# A minibinder against a bacterial methylated-DNA--protein-cysteine methyltransferase

Target sequence: MRWTVIDSPIDRLSVAVDESGVCGVHFGAVDGAGEVAEPEPMLAAAVEEVRAYFAGELTDFTVPLSVRRGSDFERAVWQQMSLIPYGEMRTYGEIAAAVGDPGAARAVGVACNRNPIPVIVPCHRIVGAGGKLVGFGGGLPRKRFLLELEARVALQRAWQ

Starting binder sequence: DDDDDDDFEELLEKFQEMLKALKKKNPKAAKYLQGLFTIYKKDPKEAKDFLKLFVNQWKKIKQ

Predicted starting complex, target first:
């Protein structure tokens, strides 16, 4: 597992890869780590796509993911998150139904908070019923930024 | 003239014009922007900032 730290419009991000793909994104710098000057190819590709995403130039990540943690339920939720297209939103209840447990919206919310690869696995695209923007502290400003970024890009591209 | 409440109603009207035009060209984008506004309209300040952002972007795109 190798980490790098990059700047972003939502502060510092730490990105980690293993031999199978991207295995982590963390808000903030991990262990005082800095930007890796010559990252390995997998890490370099992940950083390039994250930077392109924040520049509004990438709508679909192509880097492989390496999810090695989580219960069967959590992994199913994270997989359904990955299916939410750029510039779309789902409710927690819709994700619960998609994983086969339509009564599990609260448990989906818990799984969302445990997402190991935010931004790339798009937990920001899940919102509360009635359009409520709910989330763990510190996360709401970043969640708003991500949703607004995707909206700005969608508007720009819709009128090309 | 610079009353924030009056500006809000004018911004909202322009935003609805934008959604109507956008719906013809890209209904998914229109649905997304409407959905996002529904989230933000719970807080008047955030709602107004949202409307300013997208109405102004729309004006620039149409130039």
């Amino acid at each position: 597992m190798r980490w790098t730290v990059i700047d972003s419009p939502i502060d510092r991000l730490s990105v980690a890869v293993d031999e199978s793909g991207v295995c982590g994104v963390h808000f903030g710098a991990v262990d005082g780590a800095g930007e890796v000057a010559e990252p390995e190819p997998m890490l370099a590709a992940a950083v390039e796509e994250v930077r392109a995403y924040f520049a509004g130039e990438l709508t679909d990540f192509t880097v492989p993911l390496s999810v090695r943690r989580g219960s069967d339920f959590e992994r199913a939720v994270w997989q359904q998150m990955s299916l939410i297209p750029y510039g779309e939103m789902r409710t927690y209840g819709e994700i619960a139904a998609a994983v086969g447990d339509p009564g599990a919206a609260r448990a989906v919310g818990v799984a969302c908070n445990r997402n190991p690869i935010p931004v790339i696995v798009p937990c920001h695209r899940i919102v509360g019923a009635g359009g409520k923007l709910v989330g763990f502290g510190g996360g709401l400003p970043r969640k708003r930024f991500l949703l607004e970024l995707e909206a700005r890009v969608a508007l720009q591209r819709a009128w090309q | 003239d610079d009353d924030d409440d009056d500006d809000f109603e004018e911004l909202l009207e322009k935003f609805q014009e934008m959604l109507k035009a956008l719906k013809k060209k890209n209904p998914k984008a229109a649905k997304y922007l409407q959905g996002l506004f529904t989230i933000y309209k719970k807080d008047p300040k955030e709602a107004k900032d949202f409307l300013k952002l997208f109405v102004n972007q729309w004006k620039k795109i149409k130039q």

Every structure here is a prediction, and every statement about binding is inferred from those structures, with nothing measured.

## The binder's helices along target A151 and W159

The first variant makes two replacements in the binder's second helix, Y to W at position 32 and L to V at position 33. Y32 lies against target G87, E88, M89, E150 and A151 and hydrogen-bonds to the backbone of L147, while L33 touches target A151 and L155. The pair ranks far worse, so the starting design remains the parent sequence, on which each variant is built and against which it is judged. W32 keeps the surface contacts without the hydrogen bond, and V33 only grazes A151. Valine's shorter reach or tryptophan's bulk could be responsible.

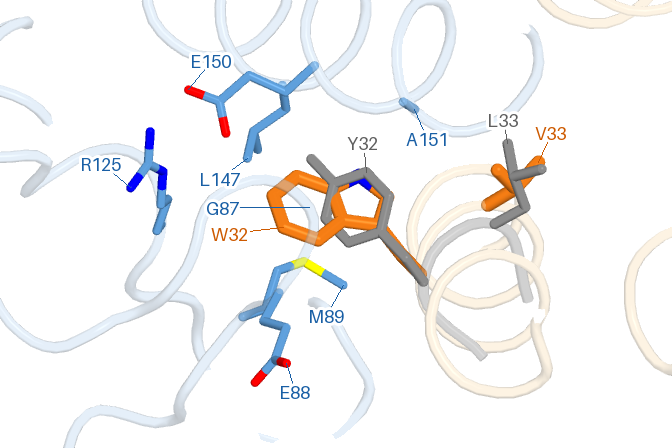
Y to W at position 32 and L to V at position 33 near target M89, L147 and A151, with old side chains gray, new ones orange and target residues blue. The close-ups each come from a single predicted structure, whose polar contacts are dashed; the text goes by what most predictions agree on, which may be fewer bonds.

Next come K to W at position 25 and F to L at position 54. K25 rests on target W159, and F54 on target A151 and R152. The modelled interaction is about as strong as before, and the parent sequence stays. W25 still meets W159, while L54 trades R152 for L155. Binder Y32 and Y40 lose their hydrogen bonds, which new nonpolar contacts elsewhere may offset.

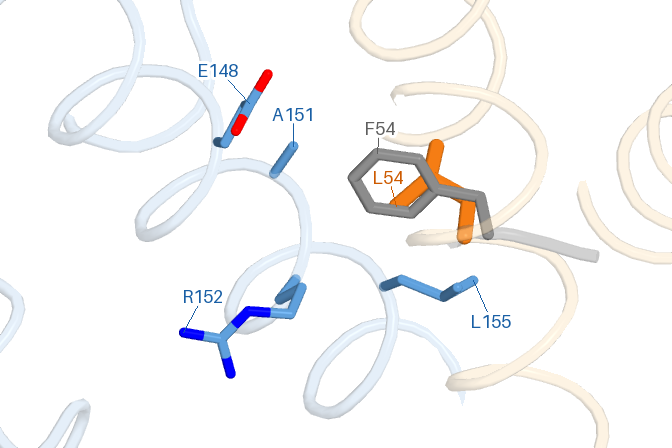
F to L at position 54, with target A151, R152 and L155.

The third variant has A to L at position 29, where alanine just brushes target A154 and A158, and L to W at position 53, where leucine touches target R152. It ranks worse and is dropped. L29 reaches A154 and L155 and W53 stays on R152, but binder M18, L33 and I39 each lose a contact. The added bulk may disturb how the helices sit.

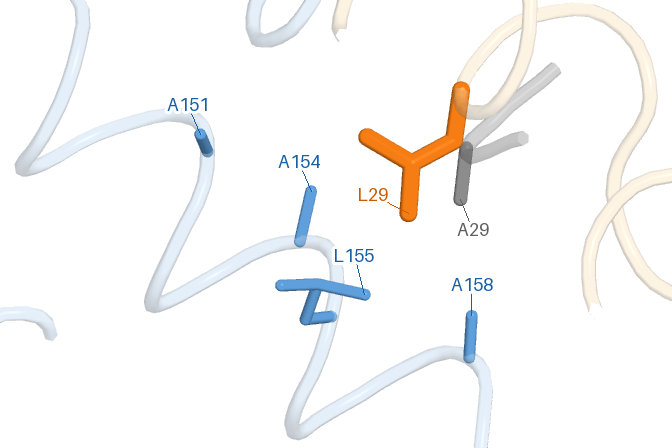
A to L at position 29, with target A154, L155 and A158.

K to R at position 25 is then paired with E to H at position 46. K25 lies on target W159, and E46 forms a salt bridge with target R144. The result is computed to be favorable, and both replacements enter the parent sequence. R25 keeps W159 and adds a hydrogen bond to the backbone of target A158, a natural role for arginine near a helix's C-terminal end. H46 exchanges the salt bridge for a hydrogen bond to R144. Either could supply the gain.

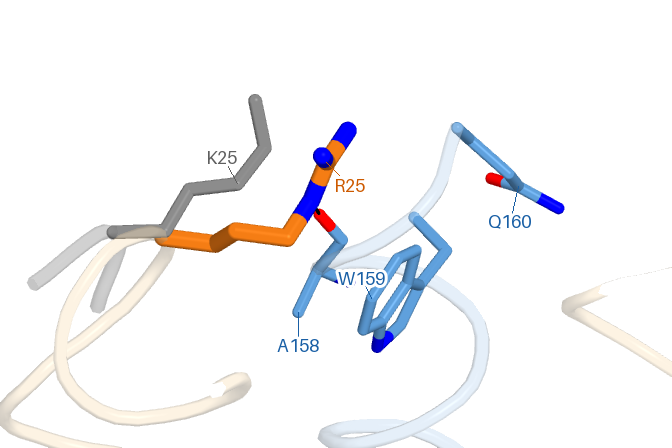
K to R at position 25, with target A158 and W159.

The following variant carries Y to F at position 32 and L to M at position 36. Y32 spans the target's G87–M89 loop and neighboring helix, bonding to the L147 backbone, and L36 touches target M89 and L147. The ranking hardly moves, and neither is kept. F32 covers much the same surface, and flexible M36 also reaches E148 and A151. The tyrosine hydroxyl appears dispensable, at least alongside methionine.

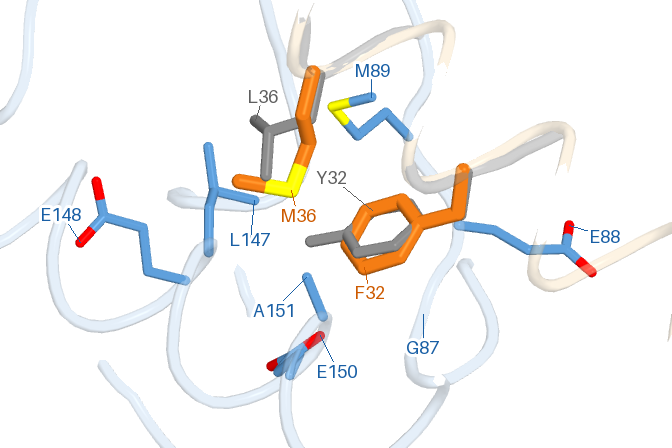
Y to F at position 32 and L to M at position 36, with target M89, L147 and A151.

In the third helix, a variant combines L to F at position 53 with I to A at position 61. L53 touches target E148 and R152, and I61 touches target L155, Q156 and W159. This is expected to make little difference, so the parent sequence stands. F53 retains only R152, and A61 only W159. Binder Q57 moves its hydrogen bond to Q156 and K62 reaches W159, perhaps compensating.

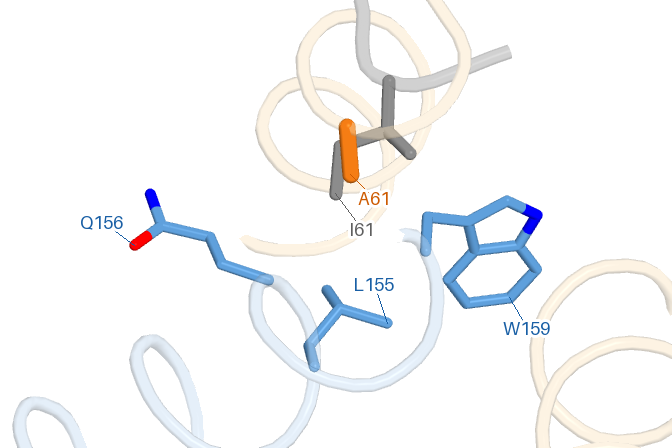
I to A at position 61, with target L155, Q156 and W159.

Now consider L to R at position 22 with N to Y at position 26. L22 sits against target L155, and the loop residue N26 skims target A158. The variant ranks far worse and is discarded. The prediction cannot place it reliably, so there are no new contacts to read. Putting a charge where leucine meets leucine is a plausible cause, though the tyrosine may contribute.

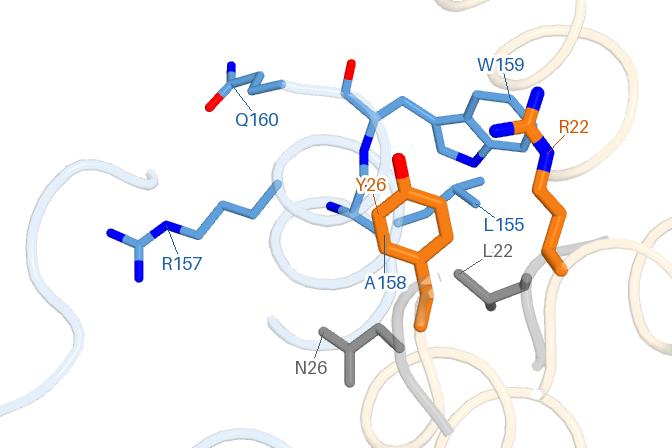
L to R at position 22 and N to Y at position 26, overlaid on the parent sequence's pose near target L155 and A158.

Another variant makes M to L at position 18 and R to K at position 25. M18 touches target L155, while R25 meets target W159 and bonds to the A158 backbone. It ranks level with the parent sequence, which is retained. L18 still covers L155, and K25 keeps W159 without the hydrogen bond. This hints that H46 contributed to the earlier gain, although L18 could be masking a loss.

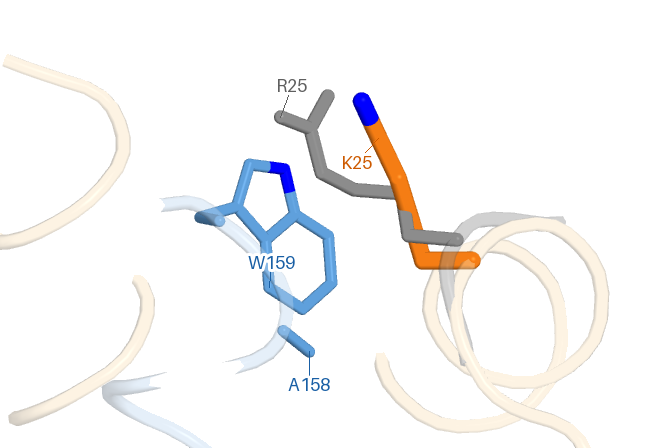
R to K at position 25, with target A158 and W159.

## The middle helix and the target's loops

Here the replacements are L to F at position 36 and K to I at position 42. L36 contacts target M89 and L147, and K42 hydrogen-bonds to the backbone of target G130. The modelled interaction gets much weaker, and the pair is rejected. F36 adds A151 and I42 leans on K132, but the G130 bond disappears, as do binder Y32's bond to L147 and I39's contact with V127. A rigid ring at 36 may displace its neighbors, or the lysine's bond may matter.

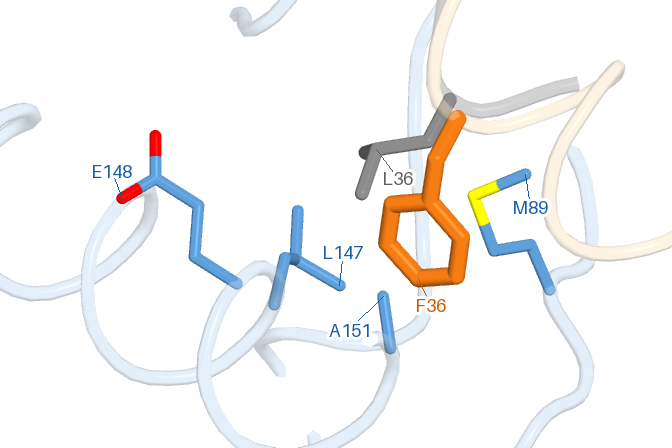
L to F at position 36, with target M89, L147 and A151.

L to K at position 33 comes with I to A at position 39. L33 touches target A151, and I39 nestles among target M89, V127, G131 and L133. Together they are computed to be strongly unfavorable and go no further. No dependable binding arrangement emerges. Alanine probably leaves a hydrophobic hollow unfilled, while lysine brings charge to a nonpolar surface.

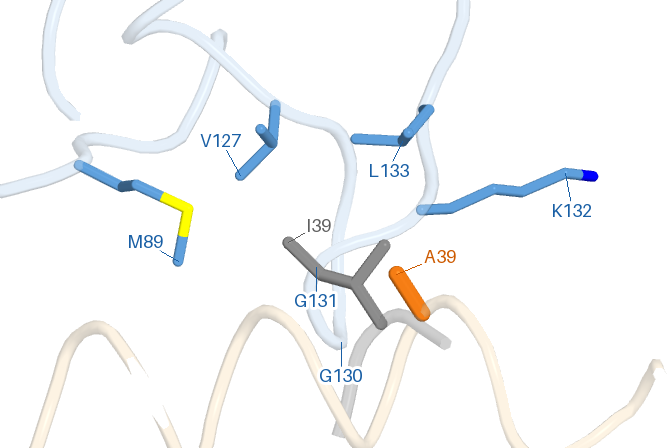
I to A at position 39, with target M89, V127, G131 and L133.

The next pairing is R to E at position 25 and Y to L at position 32. R25 engages target A158 and W159, and Y32 stretches from the target's G87–M89 loop to L147, E150 and A151. This is expected to hurt badly, so the parent sequence is unchanged. E25 keeps W159 but loses the backbone bond, and L32 touches only G87 and A151. Since phenylalanine was tolerated at 32, the missing ring is a likely cost. A negative charge near the end of the target helix may be another.

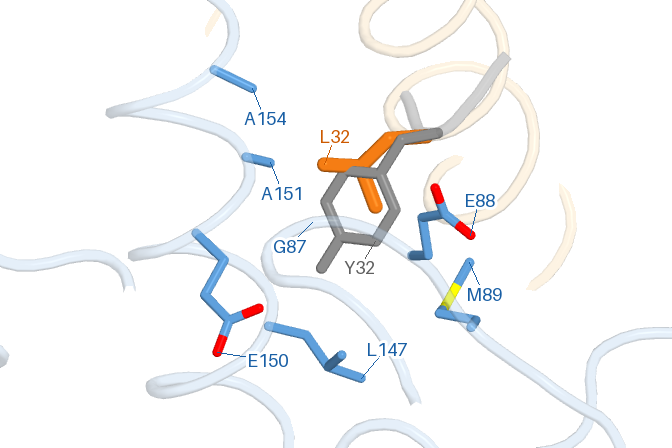
Y to L at position 32, with target G87, E88, M89 and A151.

## The target helix from R144 to W159

This variant has L to I at position 36, which faces target M89 and L147, and F to Y at position 54, which faces target A151 and R152. It ranks far worse and is set aside. Yet I36 adds A151, and Y54 adds L155 and hydrogen bonds to the backbones of E148 and R152. The new contacts do not explain the result, although binder Y32 again loses its bond and I39 again leaves V127. Isoleucine's branching or a buried hydroxyl may carry a cost.

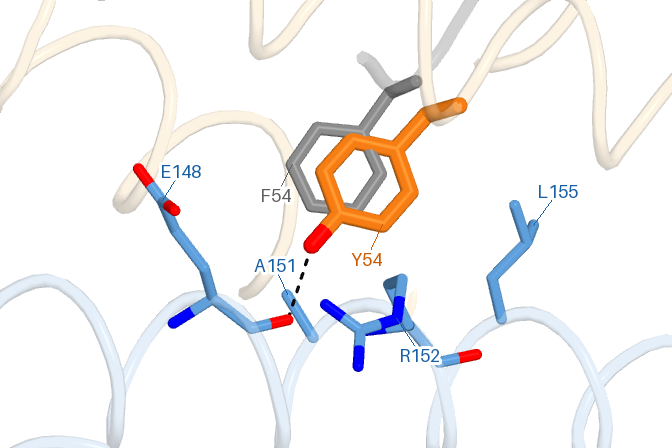
F to Y at position 54, with target E148, A151 and R152.

Next are L to F at position 33 and Y to L at position 40. L33 meets target A151, while Y40 lies along target R144 and E148 and hydrogen-bonds to the latter. The modelled interaction gets markedly weaker, and neither replacement survives. F33 spreads onto A154 and L155, and L40 scarcely reaches its partners. Binder A21, L22 and R25 all lose interactions, suggesting that the larger ring shifts the first helix.

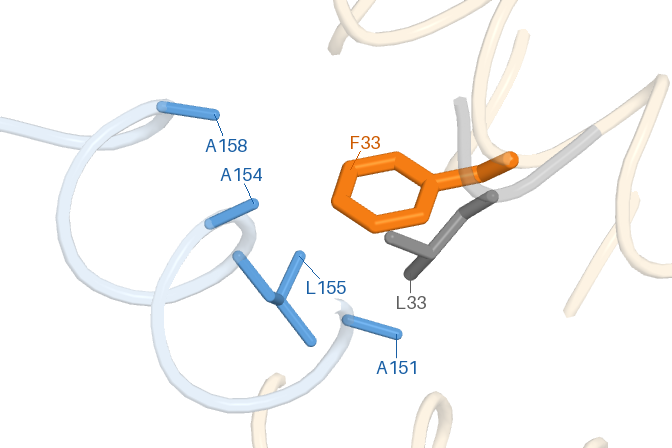
L to F at position 33, with target A151, A154 and L155.

Y to L at position 40 returns, now with K to R at position 28. Y40 contacts target R144 and E148, and K28 forms a salt bridge with target E88. The ranking is essentially unchanged, and so is the parent sequence. R28 keeps the bridge and bonds to the backbone of target Y86, while L40 touches R144 alone. Leucine can evidently be tolerated at 40, which points toward F33 as the previous variant's main problem.

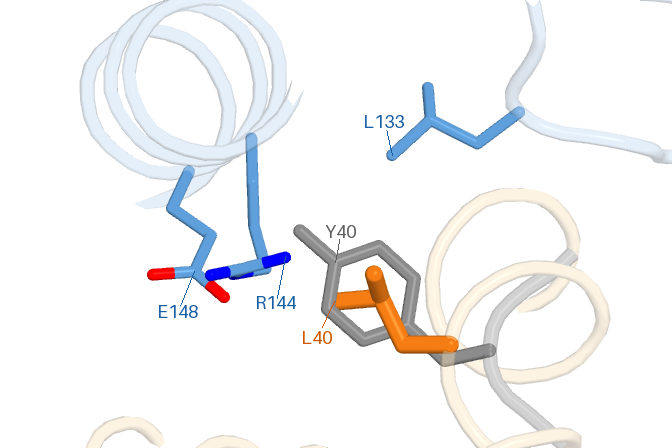
Y to L at position 40, with target R144 and E148.

The following variant combines L to K at position 22 with Q to F at position 57. Both original residues touch target L155, and Q57 also lies against target R152 and bonds to its backbone. The combination is computed to be highly unfavorable and is dropped. Its position on the target is too uncertain to interpret. As with arginine, charge at 22 is a suspect, but phenylalanine also cannot make glutamine's hydrogen bond.

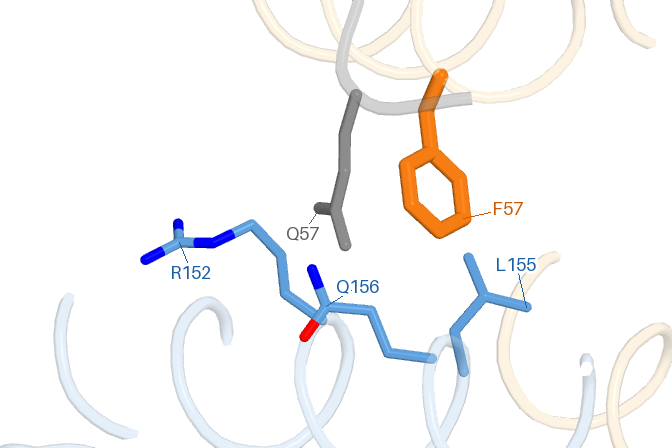
Q to F at position 57, with target R152, L155 and Q156.

M to F at position 18 is joined by F to V at position 54. M18 contacts target L155, and F54 covers target A151 and R152. The parent sequence stays, because this variant ranks far worse. F18 extends to W159, but V54 touches only L155, and binder Q57 loses its hold on R152. Leucine was tolerated at both positions, so valine may be too short or the ring at 18 too bulky.

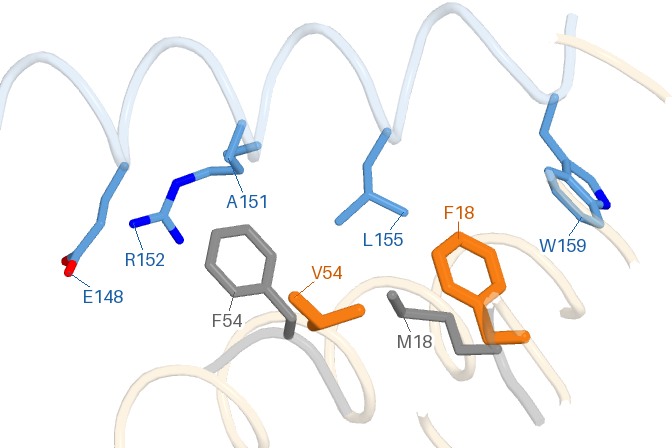
F to V at position 54 and M to F at position 18, with target A151, R152, L155 and W159.

Then come L to E at position 33, opposite target A151, and L to W at position 53, opposite target E148 and R152. They are expected to hurt severely and are not kept. E33 remains against A151, which offers its charge no partner. W53 touches A151 and R152, while binder F54 loses both. Tryptophan may be crowding its neighbor, consistent with its earlier poor showing at 53.

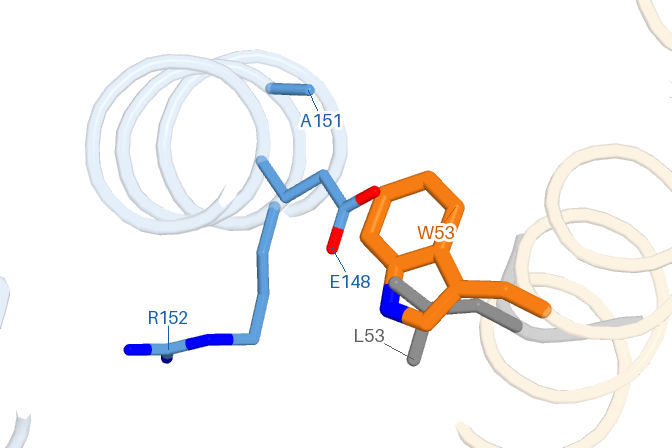
L to W at position 53, with target E148, A151 and R152.

Another third-helix variant makes F to M at position 54 and I to L at position 61. F54 touches target A151 and R152, and I61 touches target L155, Q156 and W159. The modelled interaction gets stronger, and this becomes the parent sequence. Both new residues keep the same partners. Binder L22 and N26 gain contact with A158, R25 shifts its bond to the W159 backbone, and Y32 loses its L147 bond and A151 contact. Methionine's flexibility and leucine's helix preference may improve the fit, but the contacts do not single out a cause.

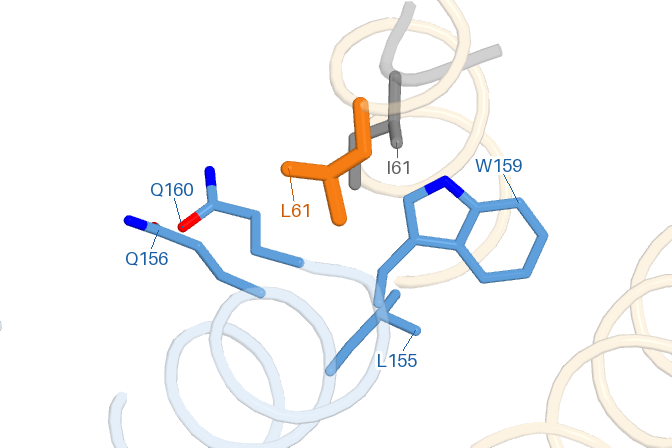
I to L at position 61, with target L155, Q156 and W159.

Y to L at position 40 is now paired with L to E at position 53. Y40 lies along target R144 and bonds to E148, and L53 touches target E148 and R152. The effect is computed to be roughly neutral, leaving the parent sequence in place. L40 keeps both partners without the hydrogen bond. E53 forms a salt bridge with R152 but sits near the like-charged E148, so attraction and repulsion may cancel.

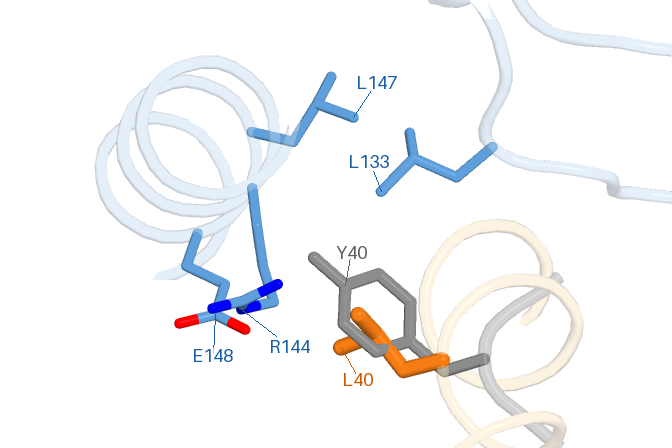
Y to L at position 40, with target R144 and E148.

## The interface as a whole

The best design carries K to R at position 25, E to H at position 46, F to M at position 54 and I to L at position 61. It ranks far better than the start, and its interface is predicted with confidence.

Final binder sequence: DDDDDDDFEELLEKFQEMLKALKKRNPKAAKYLQGLFTIYKKDPKHAKDFLKLMVNQWKKLKQ

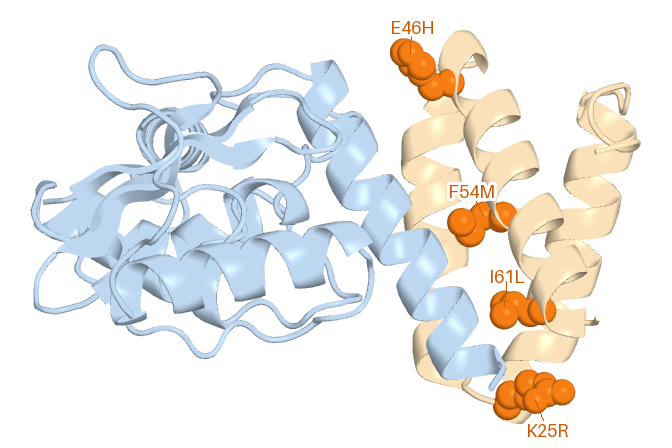
The final complex, with the target pale blue, the binder pale orange and side chains that differ from the start as orange spheres.

Because every variant changes two residues, preferences at single positions remain inferences. The predictions favor a core of medium-sized hydrophobic side chains. Binder M18, L22, L33, M54 and L61 cover the target helix from A151 to W159, while L36 meets target M89 and L147, and I39 fills the hollow by target V127 and L133. Position 32 appears to need a tyrosine or phenylalanine ring against the target's G87–M89 loop.

Around that core, the predictions favor arginine or lysine at binder 25 beside target W159, a positive charge at 28 for target E88, histidine at 46 for target R144, and retaining Q57 by target R152. Positions 40 and 53 are more forgiving, and the hydrogen bonds of Y32 and Y40 seem optional.

The predictions count against charge at 22 or 33, shrinking 33 or 39, valine or tyrosine at 54, rings at 18, 33 or 36, and tryptophan at 32 or 53. Several variants gain contacts and still rank far worse, so a side chain that fits without displacing its neighbors looks preferable to one that simply touches more.